The target is a putative integron gene cassette protein from bacteria, possibly one domain of a longer chain. The binder is a nanobody, a single antibody domain that makes contact through three loops (CDR1, CDR2 and CDR3) and, here, part of its framework. Both chains are numbered sequentially from their first residue, not by an antibody scheme.

Target sequence: MPAVSVQITRYVDDHFPGFVECVIVDALGATHTFVEKVPVVSAESLSAASTYPCSGEIECEICREWQDAEGLAFSNVRIESPWGVESTSGEAEFTVSSSQLRHAGPCV

Starting nanobody, the first template: EVQLVESGGGLVQAGGSLGLSCSASGLIVSLSRMGWYRQAPGKQREFVARIYVEGVILYADTVKGRFTISRDNAKNTVYLQMNSLKPEDTAVYYCSSIDPNFRKYWGQGTLVTVSS

Predicted structure:
């Protein structure tokens, strides 16, 4: 399953299973903020006592891939599959640099 | 066809209370992640509250302690109780859902105006 890299910026809520704020910077440099359950973004047991910022990832669906005239690779991703993730503004589709992805593939 | 219909918006003085409802059809609230967002004029839409299928609840920092999300599965309805309202809470409030197939739905919104 492909995943987009995120930076986990802070611990925000201790209700089980714990919630963190994280960010994705898209291909245009815009920052998108998410608040999600710790297991959705990290394999580690994060808590208020953990060190931030730290690295995480969100599984996603890759919808489209291309290269620009300089050969830089880009991807359009939807993060609402498979975990129902959306940004704090309610958006779930982004264009990112393909270097931000763990796996690349066509949108299904 | 899925429809989310918000109601309960209106004008209220600062410090007052207001209850919003979101009636759902074409989806089952108990099987869906339900939430509230709001958008003030000239501002980006922002997360307010979310209730997950298993019953876990998350609030935005700006409303924690003042707002309460709940659901009534038998009525297929989600609620947002808003207490200690401030002028900064003035916005159009939207109900949202993510169903078991990860399809996202939005209501048309209900306006809440908090006067000082």
């Amino acid at each position: 399953m492909p995943a987009v890299s995120v930076q986990i910026t802070r611990y925000v809520d201790d209700h089980f299973p714990g919630f963190v704020e994280c960010v994705i910077v898209d291909a245009l440099g815009a920052t998108h903020t998410f608040v999600e359950k710790v297991p959705v973004v990290s394999a580690e047991s994060l808590s208020a006592a953990s060190t931030y910022p730290c690295s995480g990832e969100i599984e996603c669906e890759i919808c489209r891939e291309w290269q620009d005239a300089e050969g830089l690779a880009f991807s359009n991703v939807r993060i609402e599959s498979p975990w129902g993730v959306e940004s704090t503004s309610g958006e779930a589709e982004f264009t990112v640099s393909s270097s931000q992805l763990r796996h690349a593939g066509p949108c299904v | 066809e899925v429809q989310l219909v918000e109601s309960g918006g209106g004008l209220v003085q600062a410090g007052g209370s207001l209850g919003l409802s979101c009636s759902a059809s074409g989806l089952i609230v108990s099987l869906s992640r339900m939430g509230w967002y709001r958008q003030a004029p000239g501002k980006q839409r922002e997360f307010v509250a979310r209730i997950y299928v298993e019953g876990v609840i998350l609030y935005a920092d700006t409303v924690k302690g003042r707002f309460t999300i709940s659901r009534d599965n038998a009525k297929n309805t989600v609620y947002l109780q808003m207490n200690s309202l401030k002028p900064e809470d003035t916005a159009v409030y939207y109900c949202s859902s993510i169903d078991p197939n990860f399809r996202k739905y939005w209501g048309q919104g209900t306006l809440v105006t908090v006067s000082s």

The site on the target combines strand residues (Arg10, Val12, Asp13, Phe19, Val35, Glu36, Lys37, Arg78) with loop residues (Phe16, Pro17, Glu80 to Pro82, and Gly84 to Gly90). It offers a greasy patch at Phe19 and Val35, acidic side chains at Glu36, Glu80 and Glu86, and scattered basic ones. Structures and outcomes alike are computed, resting on a model's own judgement of the interface; nothing here has been measured.

Each trial mutates the current template, the best design so far.

## Trial 1: positions 50 and 98

Q: Arg50 to Leu in CDR2 is combined with Ile98 to Thr in CDR3. How does the pair compare with the template?

A: The pair is predicted to bind worse, so the template stays. Arg50 had a salt bridge with the target's Glu36 and a hydrogen bond to the backbone of Val35, while Ile98 packed against Gly84. The model settles on no reliable pose for the variant, so its new contacts cannot be read. Leucine cannot replace the lost charge pairing, a likely factor, but the two mutations are not separated.

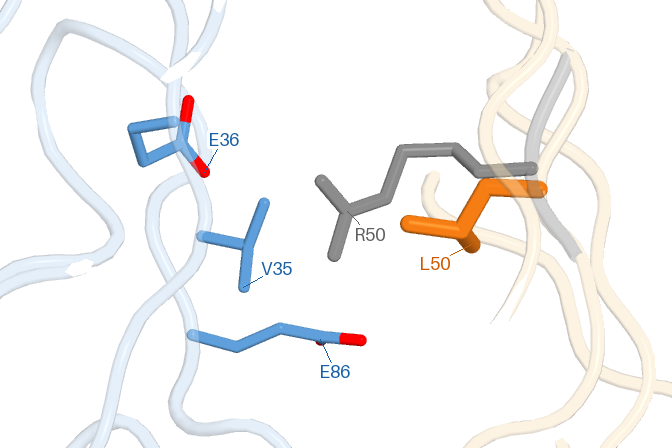
Arg50 to Leu beside the target's Val35, Glu36 and Glu86, with the old side chain gray, the new one orange and target residues blue. These views use one predicted model apiece and draw its polar contacts as dashes; the text counts only contacts that most of the models share.

## Trial 2: position 52

Q: Tyr52, in CDR2, becomes Lys. What happens to predicted binding?

A: Predicted binding is far weaker, and the template is kept. Tyr52 packed on the target's Phe19 and Lys37 and hydrogen-bonded to Glu36. No trustworthy pose emerges for Lys52. The probable cost is the aromatic ring, which a lysine chain does not replace.

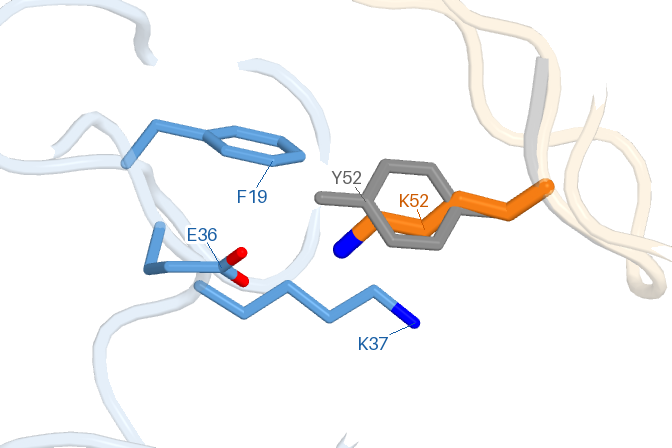
Tyr52 to Lys, laid onto the template's pose, near the target's Phe19, Glu36 and Lys37.

## Trial 3: position 98

Q: Ile98 to Val trims a CDR3 side chain but keeps it hydrophobic. Does the prediction move?

A: Predicted affinity is about the same, and the template does not change. Ile98 packed on the target's Gly84; Val98 makes only slight contact with Glu86, while the binder's Lys104 now also packs against Glu86. The two side chains are alike in character, which may be why little changes.

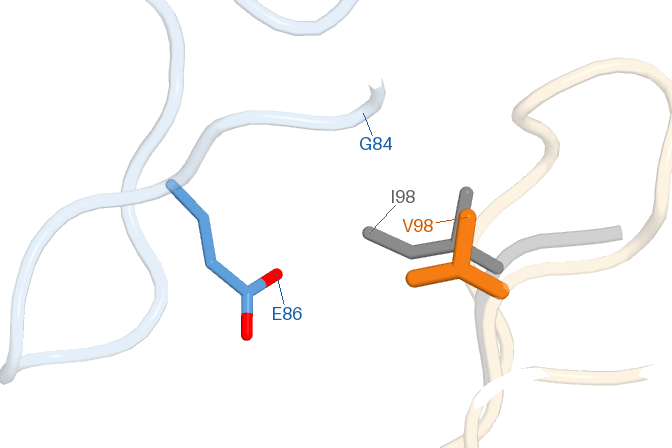
Ile98 to Val near the target's Gly84 and Glu86.

## Trial 4: position 52

Q: Tyr52 to Thr keeps a hydroxyl group but removes the ring. Is that enough?

A: The mutation is computed to be highly unfavorable, and the template stands. The tyrosine's packing on the target's Phe19 and Lys37 and its hydrogen bond to Glu36 are the contacts at stake, and the variant's pose is too uncertain to show what replaces them. Threonine is probably too small to cover the same surface.

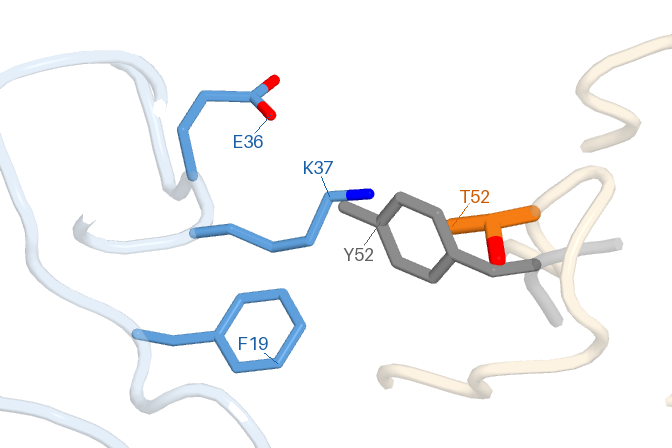
Tyr52 to Thr near the target's Phe19, Glu36 and Lys37.

## Trial 5: position 50

Q: Arg50 to Gln swaps a charged CDR2 side chain for a neutral polar one. How does it fare?

A: It is predicted to bind far worse, so the template is unchanged. Arg50 formed a salt bridge with the target's Glu36 and a hydrogen bond to the backbone of Val35. Glutamine has no charge to pair with Glu36, which may explain the loss, though the modelled pose is not dependable enough to confirm it.

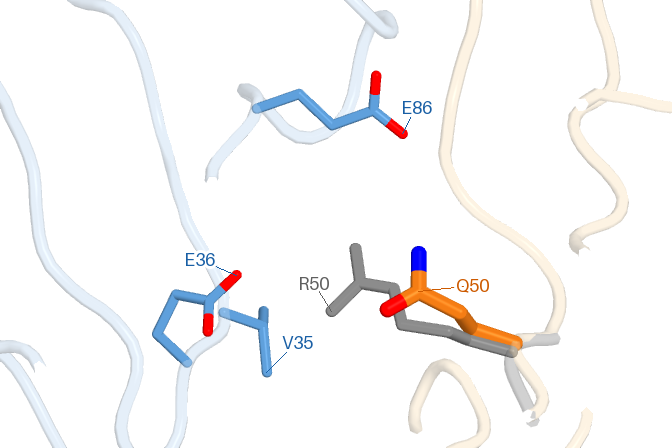
Arg50 to Gln near the target's Val35, Glu36 and Glu86.

## Trial 6: positions 52 and 58

Q: Two CDR2 mutations come together, Tyr52 to Asn and Leu58 to His. What is the result?

A: Predicted affinity is far lower, and the template remains. Tyr52 contacted the target's Phe19, Lys37 and Glu36; Leu58 packed on Phe19 and Val35. Both mutations put a more polar side chain near the greasy patch, a plausible cause. With no firm pose, the damage cannot be divided between them.

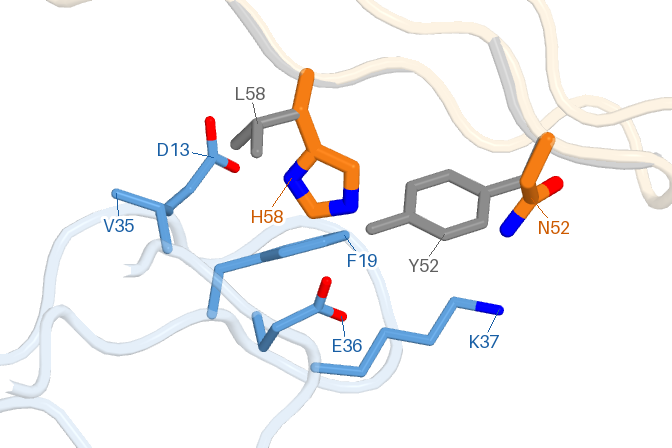
Tyr52 to Asn and Leu58 to His, laid onto the template's pose, near the target's Asp13, Phe19, Val35, Glu36 and Lys37.

## Trial 7: positions 52 and 104

Q: Tyr52 to Asn returns, now with Lys104 to Gln in CDR3. Does the new partner change the picture?

A: The combination is computed to be strongly unfavorable; the template holds. Besides the Tyr52 contacts, it puts at risk the salt bridge between the binder's Lys104 and the target's Glu86, which neutral glutamine cannot form. The model gives no clear pose, and neither mutation can be blamed alone.

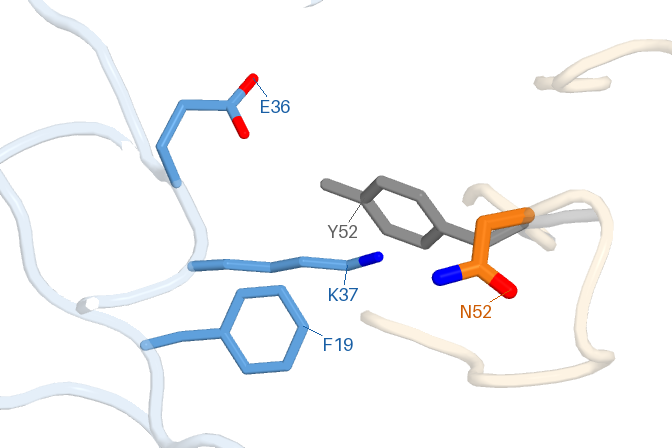
Tyr52 to Asn, laid onto the template's pose, near the target's Phe19, Glu36 and Lys37.

## Trial 8: positions 58 and 104

Q: Leu58 to Asp in CDR2 joins Lys104 to Arg in CDR3. One mutation adds a negative charge; the other keeps a positive one. What follows?

A: Predicted binding is much weaker, so the template carries on. Leu58 packed on the target's Phe19 and Val35, and Lys104 paired with Glu86. A charged aspartate suits a hydrophobic patch poorly, which is the likelier problem, but the pose is unclear and the arginine is not tested by itself.

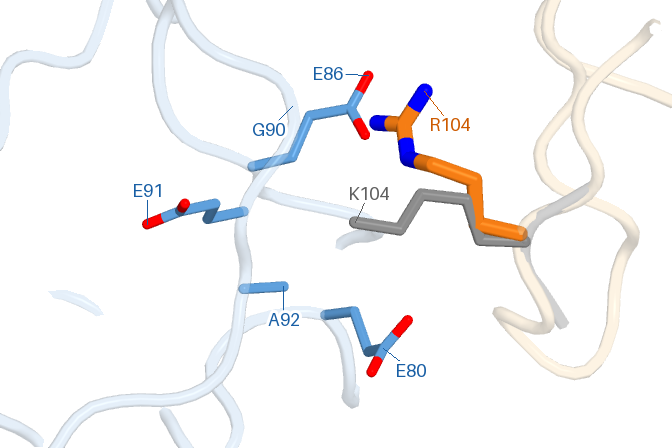
Lys104 to Arg, laid onto the template's pose, near the target's Glu80, Glu86, Gly90, Glu91 and Ala92.

## Trial 9: positions 52 and 104

Q: Lys104 to Arg appears again, this time with Tyr52 to Gly. How does this pair do?

A: It is predicted to bind far worse, leaving the template in place. Glycine has no side chain with which to cover the target's Phe19 and Lys37 or reach Glu36, a likely reason for the drop. Arginine could in principle still pair with Glu86, but no confident structure shows whether it does.

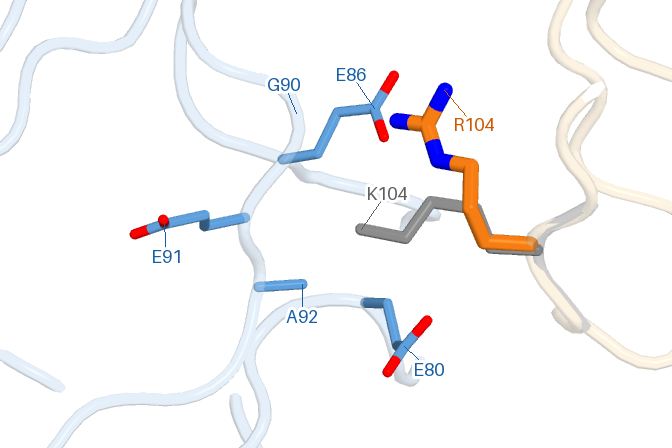
Lys104 to Arg, laid onto the template's pose, near the target's Glu80, Glu86, Gly90, Glu91 and Ala92.

## Trial 10: positions 33 and 58

Q: Arg33 to Asp reverses a charge in CDR1, while Leu58 to Ser shortens a CDR2 side chain. What does the model predict?

A: Affinity is predicted to be far lower, and the template is retained. Arg33 formed salt bridges with the target's Glu36 and Glu86 and a hydrogen bond to the backbone of Gly84; Leu58 packed on Phe19 and Val35. Aspartate would probably be repelled by the two glutamates. The serine may add to the harm, but the pose is unresolved and the pair is not split.

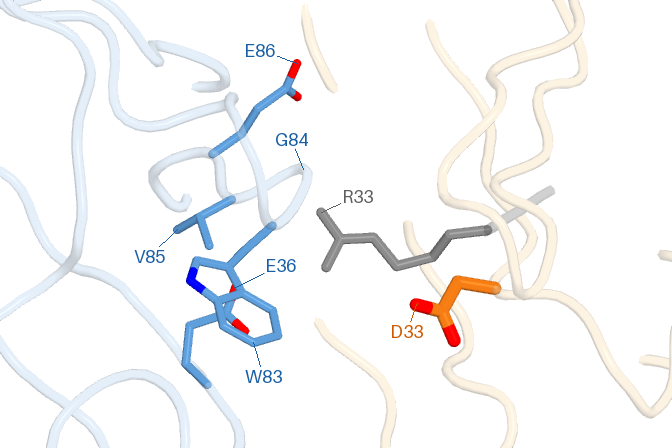
Arg33 to Asp near the target's Glu36, Trp83, Gly84, Val85 and Glu86.

## Trial 11: positions 33 and 102

Q: Arg33 to Lys keeps the CDR1 charge, and Phe102 to Met changes a hydrophobic side chain in CDR3. Where does this pair land?

A: The pair is predicted to bind better and becomes the new template. Lys33 keeps every contact Arg33 had: salt bridges with the target's Glu36 and Glu86, and the hydrogen bond to the backbone of Gly84. Phe102 packed only on Pro82, whereas Met102 packs on Glu80, Ser81 and Pro82, and its backbone hydrogen-bonds to Arg78. The wider contact at 102 may account for the gain, though the mutations were not tried separately.

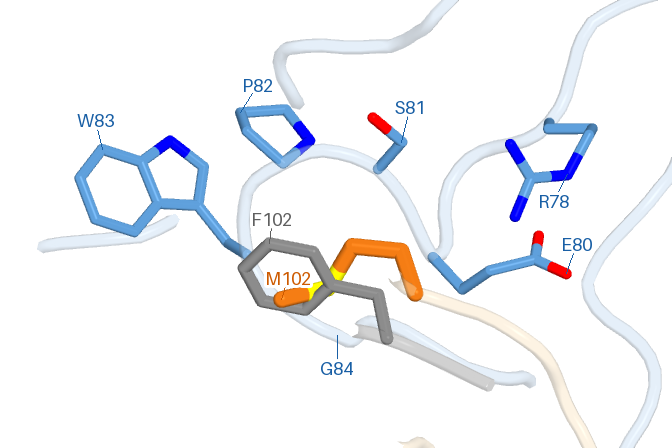
Phe102 to Met near the target's Arg78, Glu80, Ser81, Pro82, Trp83 and Gly84.

## Trial 12: positions 58 and 96

Q: On the new template, Leu58 to Val in CDR2 is paired with Ser96 to Ile in CDR3. What is the outcome?

A: The pair is computed to be very unfavorable, so the template from trial 11 stays. Leu58 packed on the target's Asp13, Phe19 and Val35; Ser96 had no steady contact with the target. The contacts do not explain so large a loss, and without a settled pose neither mutation can be singled out.

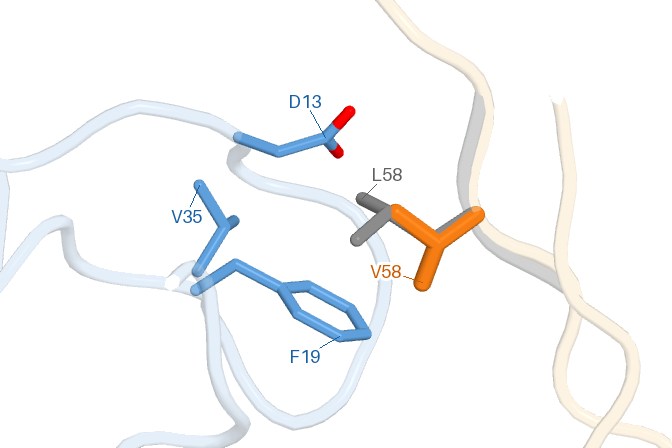
Leu58 to Val, laid onto the template's pose, near the target's Asp13, Phe19 and Val35.

## Trial 13: positions 98 and 102

Q: Two CDR3 mutations, Ile98 to Thr and Met102 to Arg, are made together. Do they help or hurt?

A: Predicted binding is weaker; the template is not replaced. Thr98 still packs on the target's Gly84 and Glu86 and adds a hydrogen bond to Glu86, and the binder's Arg50 gains a salt bridge there. Arg102, however, only grazes Glu80, losing the packing on Ser81 and Pro82 and the backbone hydrogen bond to Arg78. That loss may outweigh the gains.

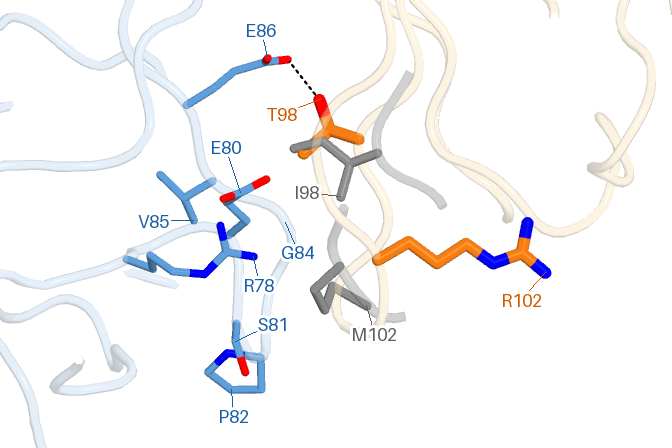
Ile98 to Thr and Met102 to Arg near the target's Arg78, Glu80, Ser81, Pro82, Gly84, Val85 and Glu86.

## Trial 14: position 101

Q: Asn101 to Asp adds a negative charge in CDR3. Does the model respond?

A: Predicted affinity is essentially unchanged, and the template continues as it was. Neither Asn101 nor Asp101 has a steady contact with the target, which fits the small effect.

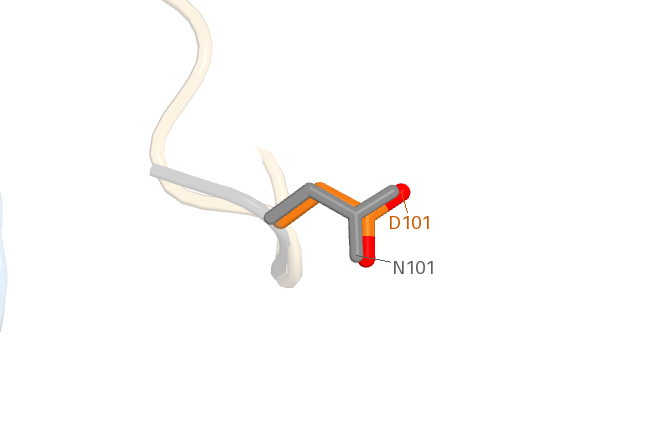
Asn101 to Asp, with no target residue close enough to be drawn.

## Trial 15: positions 52 and 104

Q: Tyr52 to Arg in CDR2 is combined with Lys104 to Tyr in CDR3. How does this exchange of character turn out?

A: It is predicted to bind far worse, and the template survives. Tyr52 had its contacts with the target's Phe19, Lys37 and Glu36, while Lys104 had a salt bridge with Glu86 and packed on Gly90. The pair gives up the ring at 52 and the positive charge at 104, either of which could be costly; the uncertain pose does not say which matters more.

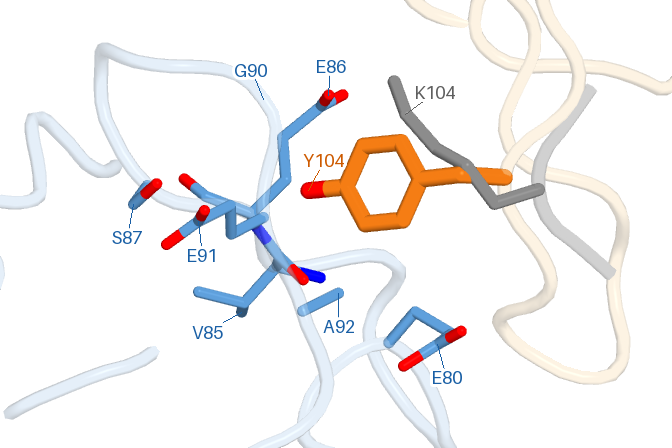
Lys104 to Tyr, laid onto the template's pose, near the target's Glu80, Val85, Glu86, Ser87, Gly90, Glu91 and Ala92.

## Trial 16: positions 50 and 103

Q: Arg50 to Tyr puts an aromatic residue in CDR2, and Arg103 to Glu reverses a charge in CDR3. What does the model make of them?

A: The pair is computed to be favorable and becomes the template. Arg50 gives up its salt bridge with the target's Glu36 and its hydrogen bond to the backbone of Val35; Tyr50 instead packs on Glu86. Arg103 had no steady contact, and Glu103 lightly touches Arg78. The binder's Tyr37 also gains a hydrogen bond to the backbone of Ser87. Tyrosine's broad ring may offer packing that leucine and glutamine did not, but the share due to Glu103 is unknown.

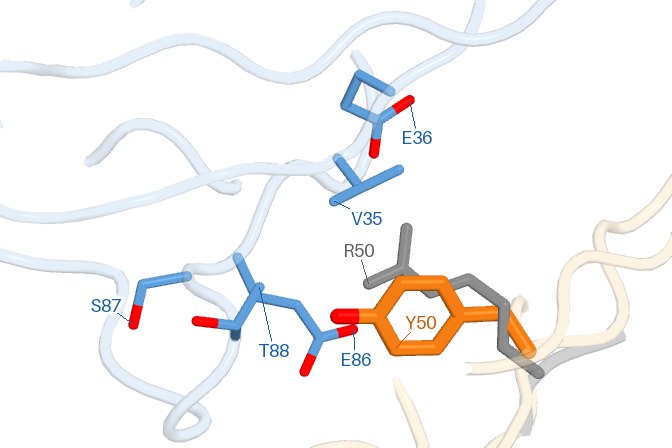
Arg50 to Tyr near the target's Val35, Glu36, Glu86, Ser87 and Thr88.

## Trial 17: position 58

Q: Leu58 to Val is now tried alone, on the template carrying Tyr50 and Glu103. What happens?

A: Predicted binding is stronger, and the variant becomes the template. Val58 still packs on the target's Phe19 and Val35. Around it, the binder's Phe47 gains packing on Val35 and Tyr37 on Thr88, while Met102 loses its contact with Pro82. The smaller hydrophobic side chain may let its neighbors sit closer. Trial 12 paired this same mutation with Ile96, which casts suspicion on that isoleucine, though the template was different then.

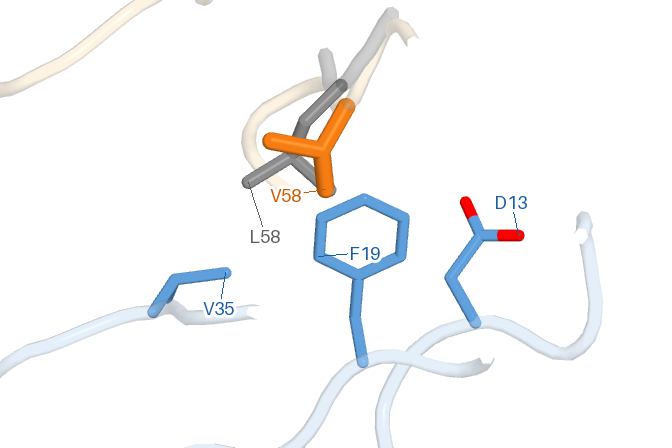
Leu58 to Val near the target's Asp13, Phe19 and Val35.

The best design overall is the one from trial 17. It carries Lys33, Tyr50, Val58, Met102 and Glu103, and is predicted to bind far better than the starting nanobody.

Final sequence: EVQLVESGGGLVQAGGSLGLSCSASGLIVSLSKMGWYRQAPGKQREFVAYIYVEGVIVYADTVKGRFTISRDNAKNTVYLQMNSLKPEDTAVYYCSSIDPNMEKYWGQGTLVTVSS

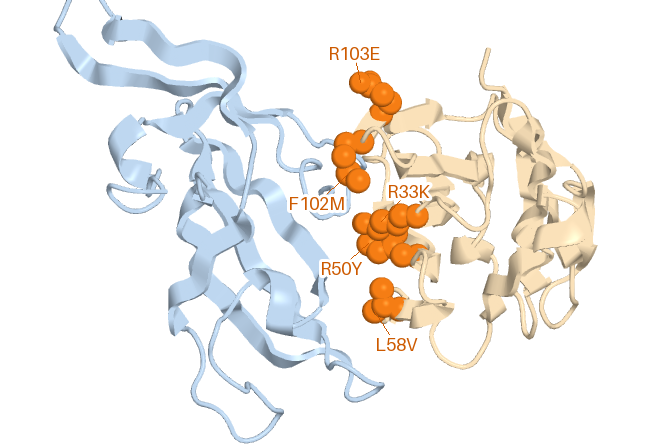
The whole final complex, with the target pale blue, the binder pale orange and the side chains that differ from the start shown as orange spheres.

## What this target wants from a binder

The predictions favor an aromatic, hydrogen-bonding tyrosine at binder position 52, against the target's Phe19, Glu36 and Lys37. All five replacements fall far behind, and Lys and Thr do so alone. Position 58, facing Phe19 and Val35, favors a compact hydrophobic side chain: valine helps by itself on the last template, while Asp, Ser and His appear only in pairs that do much worse.

Near the acidic Glu36 and Glu86, a positive charge at 33 looks valuable, and the charge-reversing Asp there is best avoided. Lys104 pairs with Glu86 in the final model, but its replacements were always tested beside another mutation, so its importance is only suggested. At 50, tyrosine is favored in company with Glu103; Gln does far worse alone, and Leu does worse in a pair.

In CDR3, Met102 is favored over Arg, though both arrived with partners. Position 98 accepts Ile or Val about equally, while Thr appears only in losing pairs. Position 101 tolerates Asp, and Ile96 is a tentative thing to avoid.

The framework contributes too: Tyr37, Gln44, Arg45, Phe47 and Trp106 line the target's 86 to 90 loop. Glu54, Asp61 and Lys64 pair with the target's Lys37, Arg10 and Asp13. None of these was mutated, so keeping them is a cautious choice, not a tested lesson.